Shaping a nanobody against a bacterial terminase

The surface that this nanobody covers on its target, a bacterial terminase, is mostly helical. It combines a patch of aromatic and aliphatic side chains with charged residues of both signs.

Target sequence: MKPPKYLKRPGRQLFRRIQAEYGITDAGGIALLVRAAECQDRLAAAWKIIDEEGEVTRDRYGNSRLHPAMALEKDARAGFLQAMKQLNLDVEPLKSPGRQGKKF

Starting nanobody: QVQLQESGGGLVQAGGSLRLSCAASGSISRLNAVGWYRQAPGKQRELVAHSILGMVTSYADSVKGRFTISRDNAKNTVYLQMNSLKPEDTAVYYCNAEKWDRDGDLVEYWGQGTQVTVSS

Co-folded model of the target and the binder:
Amino acid sequence: MKPPKYLKRPGRQLFRRIQAEYGITDAGGIALLVRAAECQDRLAAAWKIIDEEGEVTRDRYGNSRLHPAMALEKDARAGFLQAMKQLNLDVEPLKSPGRQGKKF
Amino acid sequence: QVQLQESGGGLVQAGGSLRLSCAASGSISRLNAVGWYRQAPGKQRELVAHSILGMVTSYADSVKGRFTISRDNAKNTVYLQMNSLKPEDTAVYYCNAEKWDRDGDLVEYWGQGTQVTVSS
């Protein structure tokens, strides 16, 4: 299954890697994998902003504030973990074809 | 730029245990993946273990059940716990990290390696 064309490089890389390791082919599993890939794109975008601008900024009154990208990172990470949990991918991949790696 | 430094290698008797550490110069929670590779003399470097965002782990078949990858985000350190060591585990072990850079490229970083020698 090809990743959706709107995914950026981080999401496409995650999609291909997970699909290859676990052989996900069912429609429900692919939908969850797409959602995880979307979250990875958002994570990479947030990481780029934080790397460029730092975790802490100053508002117009001089007060220190967490960069808004920190909230974006938190939300995207939670979405990623939720999708991975629903895929049950906290287990090692099996060598057999198809999705069989939901447990060790 | 991510700098990785391994430690914890050494000589150990077969059946023994060893824990490798990999200290990173920056946040490991923002790395795409971290992992351990090894290279025995005259062989190609091979994957031992990797972890994507600390959630999806994978192990080489030869080490499954014996080795465990883990991390401490507060210390920016990745670990490899190696139990039931065999002489064939003898190799230089390298820490590896993957990071998406500012240009959207996936960049790999490597440590200098730490020697693990398992005597029979």

All structures and outcomes here are computed, so each verdict reflects a predicted interface and no laboratory measurement. Residues are numbered sequentially along each chain, without an antibody numbering scheme. Each variant is made from and compared with the template, the best design so far, and mutations always refer to the nanobody, whose binding loops are CDR1, CDR2 and CDR3.

The first variant carries S58M in CDR2, where the serine only grazes target E21. It comes out behind in the prediction, and the starting design remains the template. The nanobody shifts, with the methionine lying against target W47, and binder R30 loses its contacts with target I50 and E73. The new packing apparently fails to repay that rearrangement.

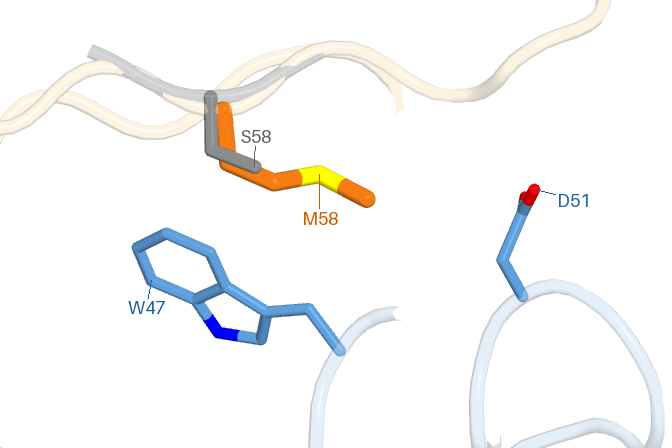
S58M near target W47 and D51, with the old binder laid onto the new pose, the old side chain gray, the new one orange and target residues blue. These views use one predicted model apiece and draw its polar contacts as dashes; the text goes by what most predictions agree on, which may be fewer bonds.

Next, M55I is paired with D105E. In CDR2, M55 rests on target F80 and L81, while D105 in CDR3 forms a salt bridge with target R9. The pair comes out ahead and becomes the template. I55 keeps the methionine's partners and adds target M84, and E105 preserves the bridge. A branched side chain may fit this hydrophobic patch better, but neither mutation can be credited separately.

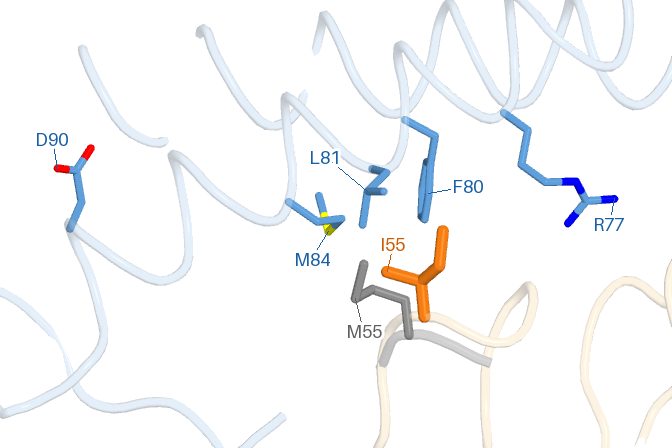
M55I beside target F80, L81 and M84.

Y59W enlarges a CDR2 residue that has no consistent contact with the target. The prediction puts it about level with the template, so Y59 stays. The tryptophan merely brushes target E21, and a shift in pose trades some packing elsewhere. The larger ring seems to find little to engage.

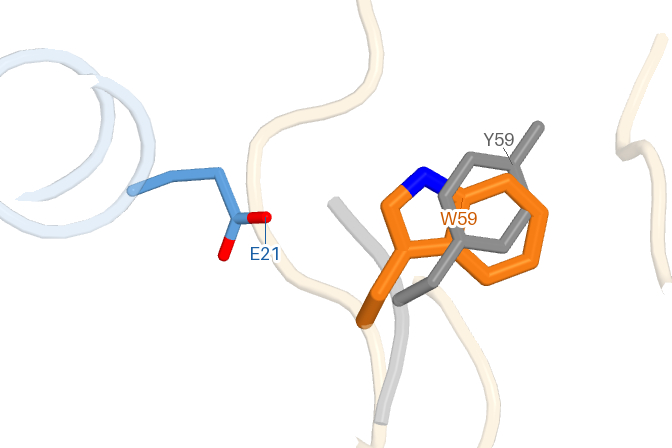
Y59W near target E21, with the old binder laid onto the new pose.

In CDR1, S29P replaces a serine whose backbone hydrogen-bonds to target R77. This variant falls far behind and is dropped. P29 has no stable partner, the pose moves, and contacts are lost in the other binding loops too. Proline restricts the backbone and lacks an amide hydrogen, so it probably disturbs the loop shape that supports the bond.

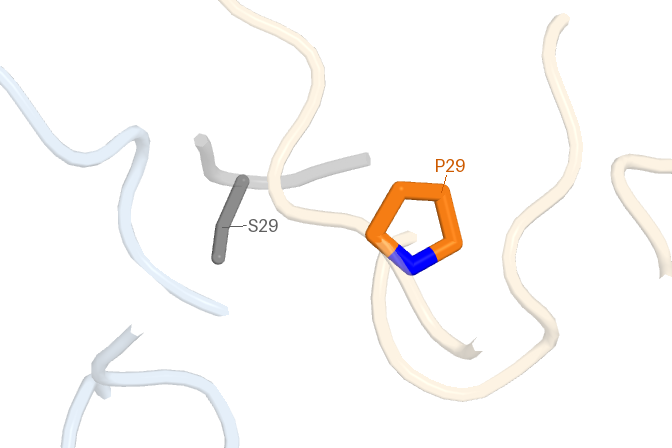
S29P, with the old binder laid onto the new pose and no target residue near enough to draw.

I55P changes the residue that sits against target F80, L81 and M84. It comes out behind, leaving I55 in the template. Proline still reaches target F80 and L81 but loses M84. Although some contacts appear elsewhere, reduced coverage of the hydrophobic patch or a stiffer backbone may outweigh them.

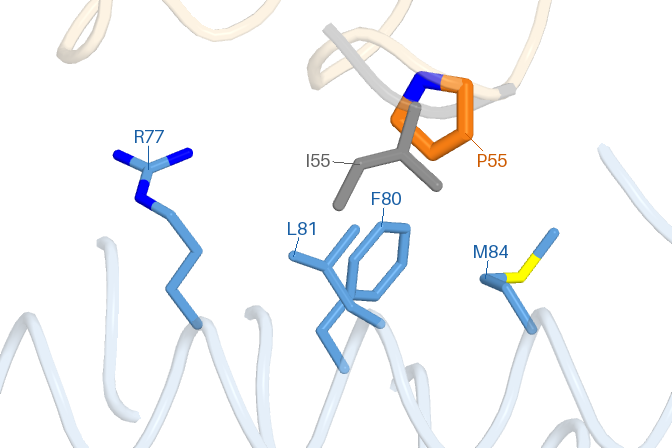
I55P among target R77, F80, L81 and M84.

R102Y and E105A arrive together in CDR3. R102 hydrogen-bonds to target K48 and D51 and lies against E52, while E105 pairs with target R9. The prediction places the variant far behind, and neither mutation is kept. Y102 retains the backbone bond to target K48 but leaves D51 and E52, and A105 hardly reaches R9. Lost charge complementarity is a plausible cause at either position.

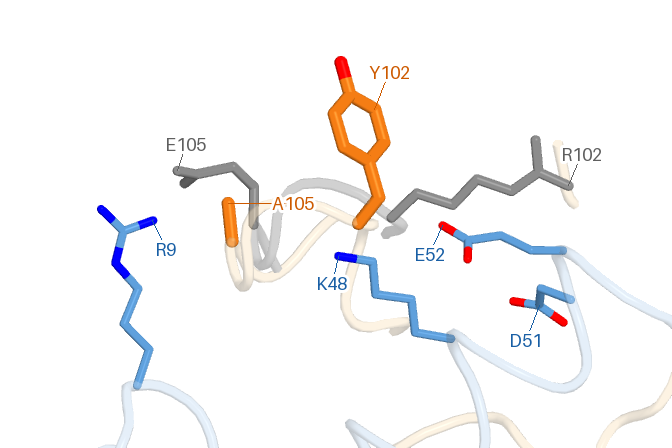
R102Y and E105A with target R9, K48, D51 and E52.

G104D adds a side chain to a CDR3 glycine whose backbone hydrogen-bonds to target R9. It comes out ahead and joins the template. The aspartate keeps that bond, settles against target R9 and P10, and forms a salt bridge with K48. Binder R102 meanwhile exchanges its bond to target K48 for a bridge to E52. A negative charge likely suits this basic part of the target.

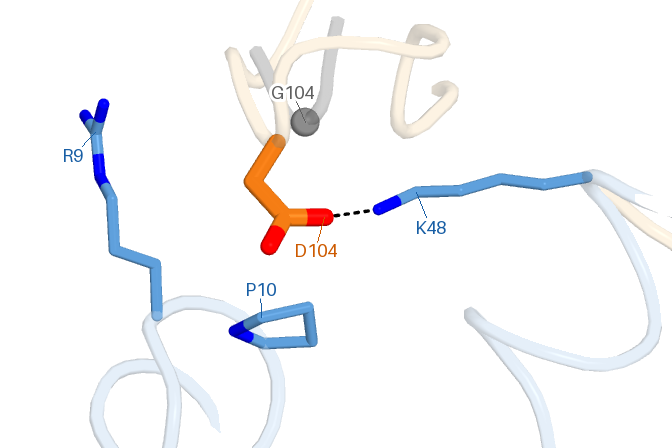
G104D beside target R9, P10 and K48.

D104N swaps that aspartate, with its contacts to target R9, P10 and K48, for a neutral amide of similar shape. The variant lands far behind, so D104 stays. Asparagine holds only a hydrogen bond to target K48, and the nanobody shifts, losing hydrogen bonds to target Q40 and E21. Because size hardly changes, the comparison points to charge as the important property.

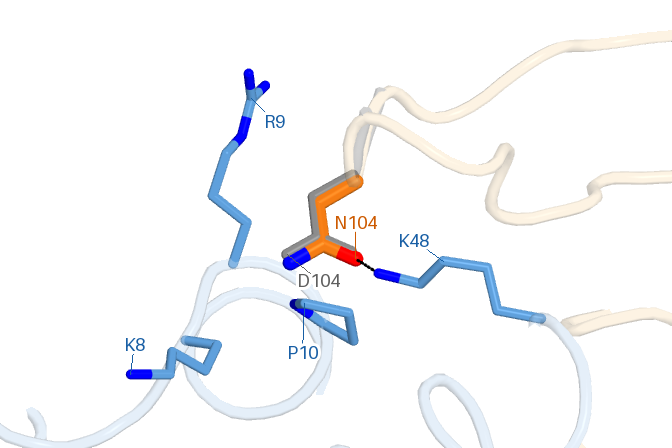
D104N with target K8, R9, P10 and K48.

Another variant combines H50R and L53I in CDR2. H50 lies against target R17 and hydrogen-bonds to E21, while L53 touches target Q40, L43, W47 and F80. This combination comes out ahead, and both mutations are carried forward. R50 forms a salt bridge with target E21, despite sitting near the positive R17. I53 gives up target Q40, keeps the hydrophobic partners and gains a backbone hydrogen bond to R77. Either new interaction could account for the gain.

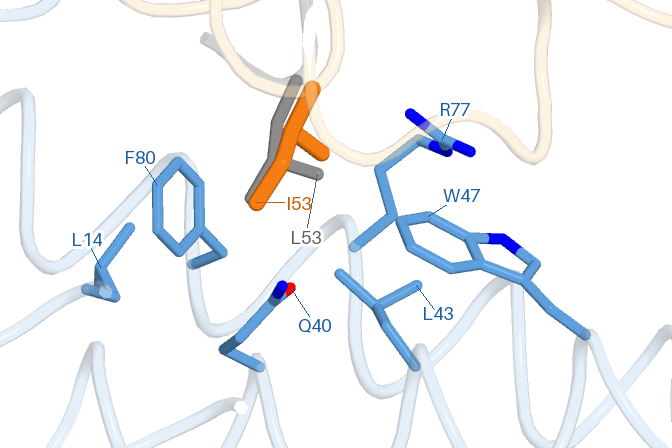
L53I among target Q40, L43, W47, R77 and F80.

R50H and D104G restore the starting residues at positions that now form salt bridges with target E21 and K48, respectively. In the prediction this variant trails the template, which stands. H50 only skims target R17, and G104 offers just a backbone bond to R9. The result fits the earlier advantage of aspartate over glycine, so it cannot establish how much R50 contributes.

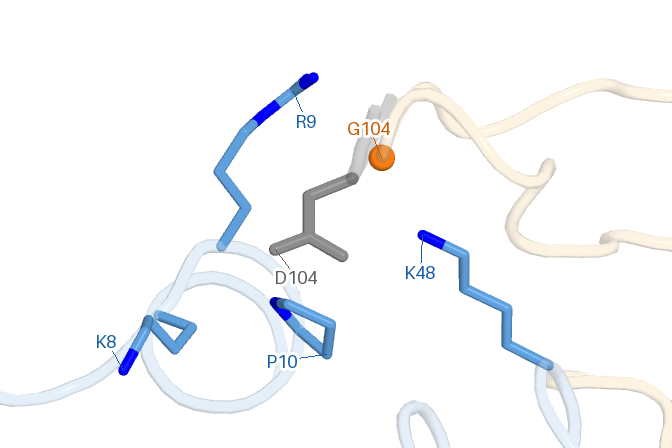
D104G near target K8, R9, P10 and K48.

R30K exchanges one positive residue for another in CDR1. The arginine lies on target W47 and I50 and forms salt bridges with D51 and E55. Lysine comes out far behind and is not adopted. It finds no lasting contact, and the pose changes. Charge alone seems insufficient here, probably because arginine's flat guanidinium group can combine packing with hydrogen bonds in several directions.

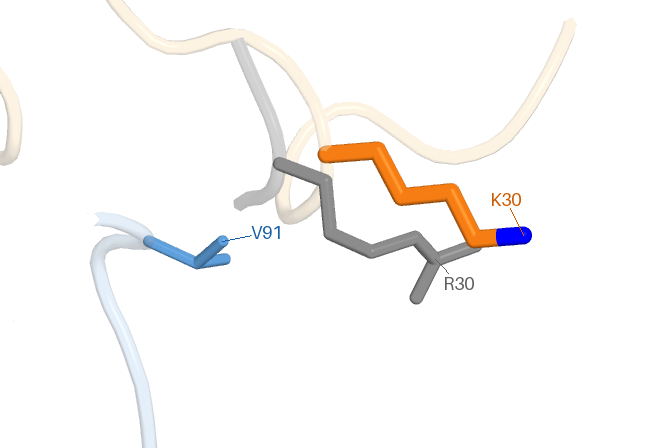
R30K near target V91, with the old binder laid onto the new pose.

I53N is tried with D104I. I53 sits against target L43, W47 and F80, and D104 contacts target R9, P10 and K48. The template is kept, as the variant finishes far behind. In a shifted pose, N53 hydrogen-bonds to target Q40 and retains R77 and F80 but loses L43 and W47, while I104 scarcely meets R9. A polar group in a hydrophobic site and a hydrophobic group in a charged site may both be costly.

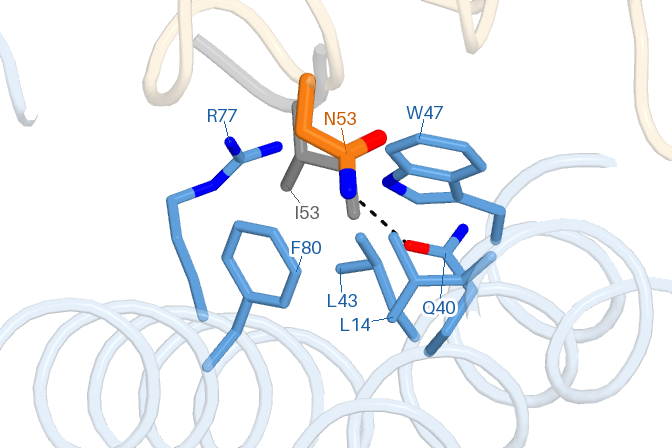
I53N with target Q40, L43, W47, R77 and F80.

Y59R and D104H alter a tyrosine that now grazes target K103 and F104, and the aspartate paired with target K48. The variant comes out behind and is set aside. The nanobody moves, R59 meets target V91, and H104 makes only glancing contact with R9. Binder I55 and V56 also leave target F80. The missing negative charge is again a likely factor, though the effect of R59 cannot be separated.

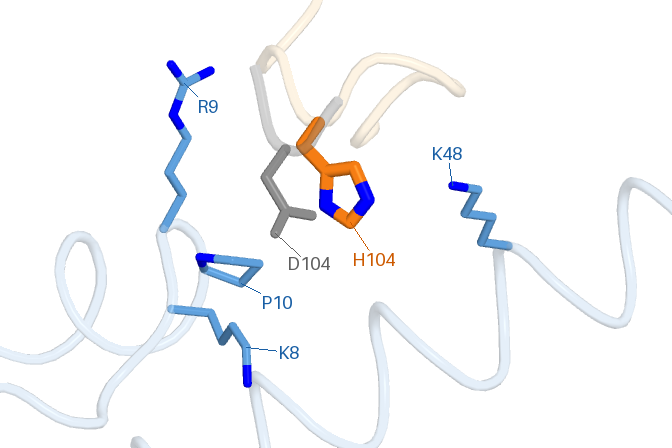
D104H beside target K8, R9, P10 and K48.

I55G is combined with E98Y. I55 covers target F80, L81 and M84, and E98 in CDR3 forms a salt bridge with target R17. The prediction leaves this variant far behind, with the template unchanged. No reliable binding pose emerges, so contacts cannot explain the result. On chemical grounds, removing either the hydrophobic side chain or the charge could hurt.

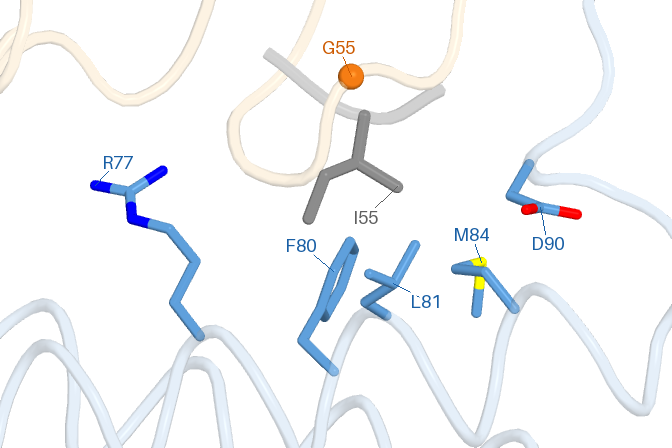
I55G near target F80, L81 and M84, with the variant laid onto the template's pose.

W100P and L106Y both lie in CDR3, where W100 spreads across target R9, P10, Q13 and A44, and L106 touches Q13. Together they come out far behind and are discarded. The pose shifts, placing P100 against target A44 and W47, and Y106 against P10 and Q13 with a hydrogen bond to Q40. Binder D104 loses its packing against target R9 and P10. Losing the broad indole ring may reorganize the loop, although the tyrosine could share responsibility.

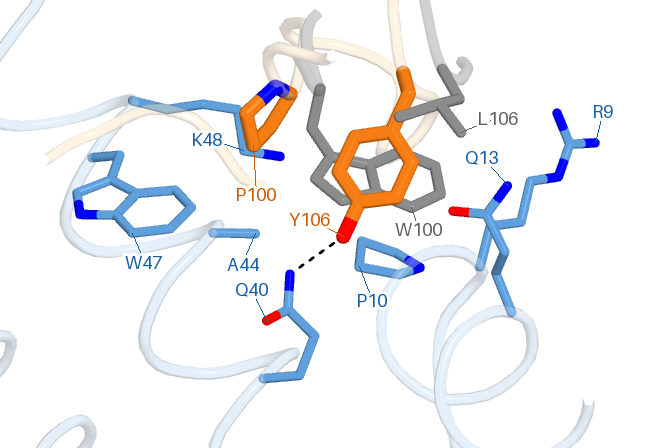
W100P and L106Y with target R9, P10, Q13, Q40, A44 and W47.

V56M accompanies E98Y in the next variant. V56 in CDR2 nestles against target Y22, F80 and M84, while E98 pairs with target R17. The result is far behind the template, which is retained. The complex cannot be modelled with confidence, leaving no new contacts to interpret. Suspicion falls on E98Y, which is shared with an earlier variant that behaves similarly, but it is never tested alone.

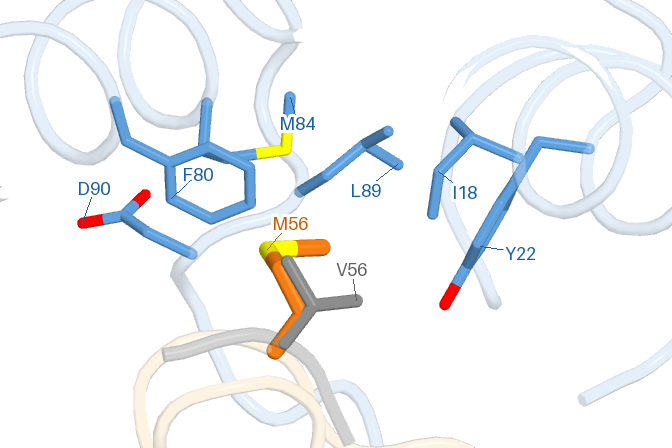
V56M near target Y22, F80 and M84, with the variant laid onto the template's pose.

R50A and V56H replace the arginine bridged to target E21 and the valine against target Y22, F80 and M84. This variant comes out far behind, and neither mutation is taken up. Its placement is too uncertain for contacts to supply a reason. Removing a salt bridge and putting a polar ring in a hydrophobic site are both possible causes.

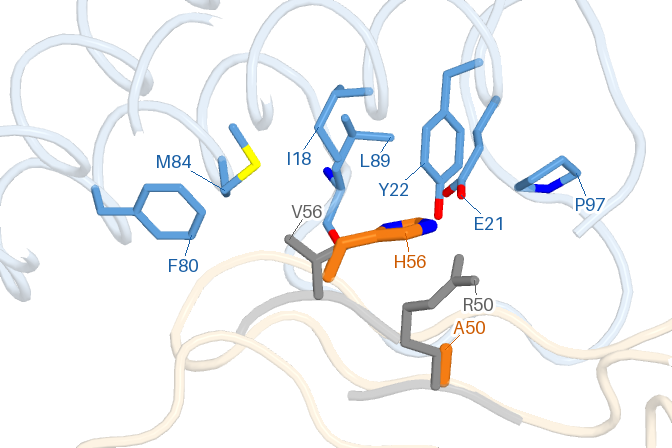
V56H and R50A near target E21, Y22, F80 and M84, with the variant laid onto the template's pose.

The best design overall carries H50R, L53I, M55I, G104D and D105E. It comes out far ahead of the starting nanobody in the prediction, and its interface is modelled with confidence.

Final nanobody: QVQLQESGGGLVQAGGSLRLSCAASGSISRLNAVGWYRQAPGKQRELVARSIIGIVTSYADSVKGRFTISRDNAKNTVYLQMNSLKPEDTAVYYCNAEKWDRDDELVEYWGQGTQVTVSS

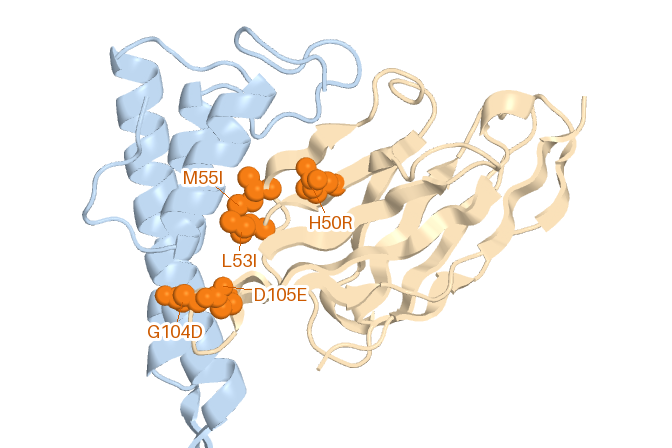
The whole final complex, with the target pale blue, the binder pale orange and the side chains that differ from the start as orange spheres.

Against this target, the predictions favor a hydrophobic CDR2 flanked by well-matched charges. Binder I53, I55 and V56 supply branched aliphatic side chains to the patch formed by target Y22, L43, W47, F80, L81 and M84. The clearest single-mutation evidence supports aspartate at binder position 104, facing target K48 and R9, and arginine at position 30, facing target W47, D51 and E55. The favored design also pairs binder R50 with target E21, binder E98 with target R17 and binder E105 with target R9, and lays binder W100 across target R9, P10 and Q13. These preferences, like those at positions 53 and 56, are less certain because they come from combined mutations.

The predictions argue against proline at binder positions 29 and 55, methionine at 58, and stripping charges from CDR3, while extra bulk at 59 brings no evident benefit. They also counsel care with apparently conservative mutations, since neither lysine at 30 nor asparagine at 104 stands in for the residue it resembles.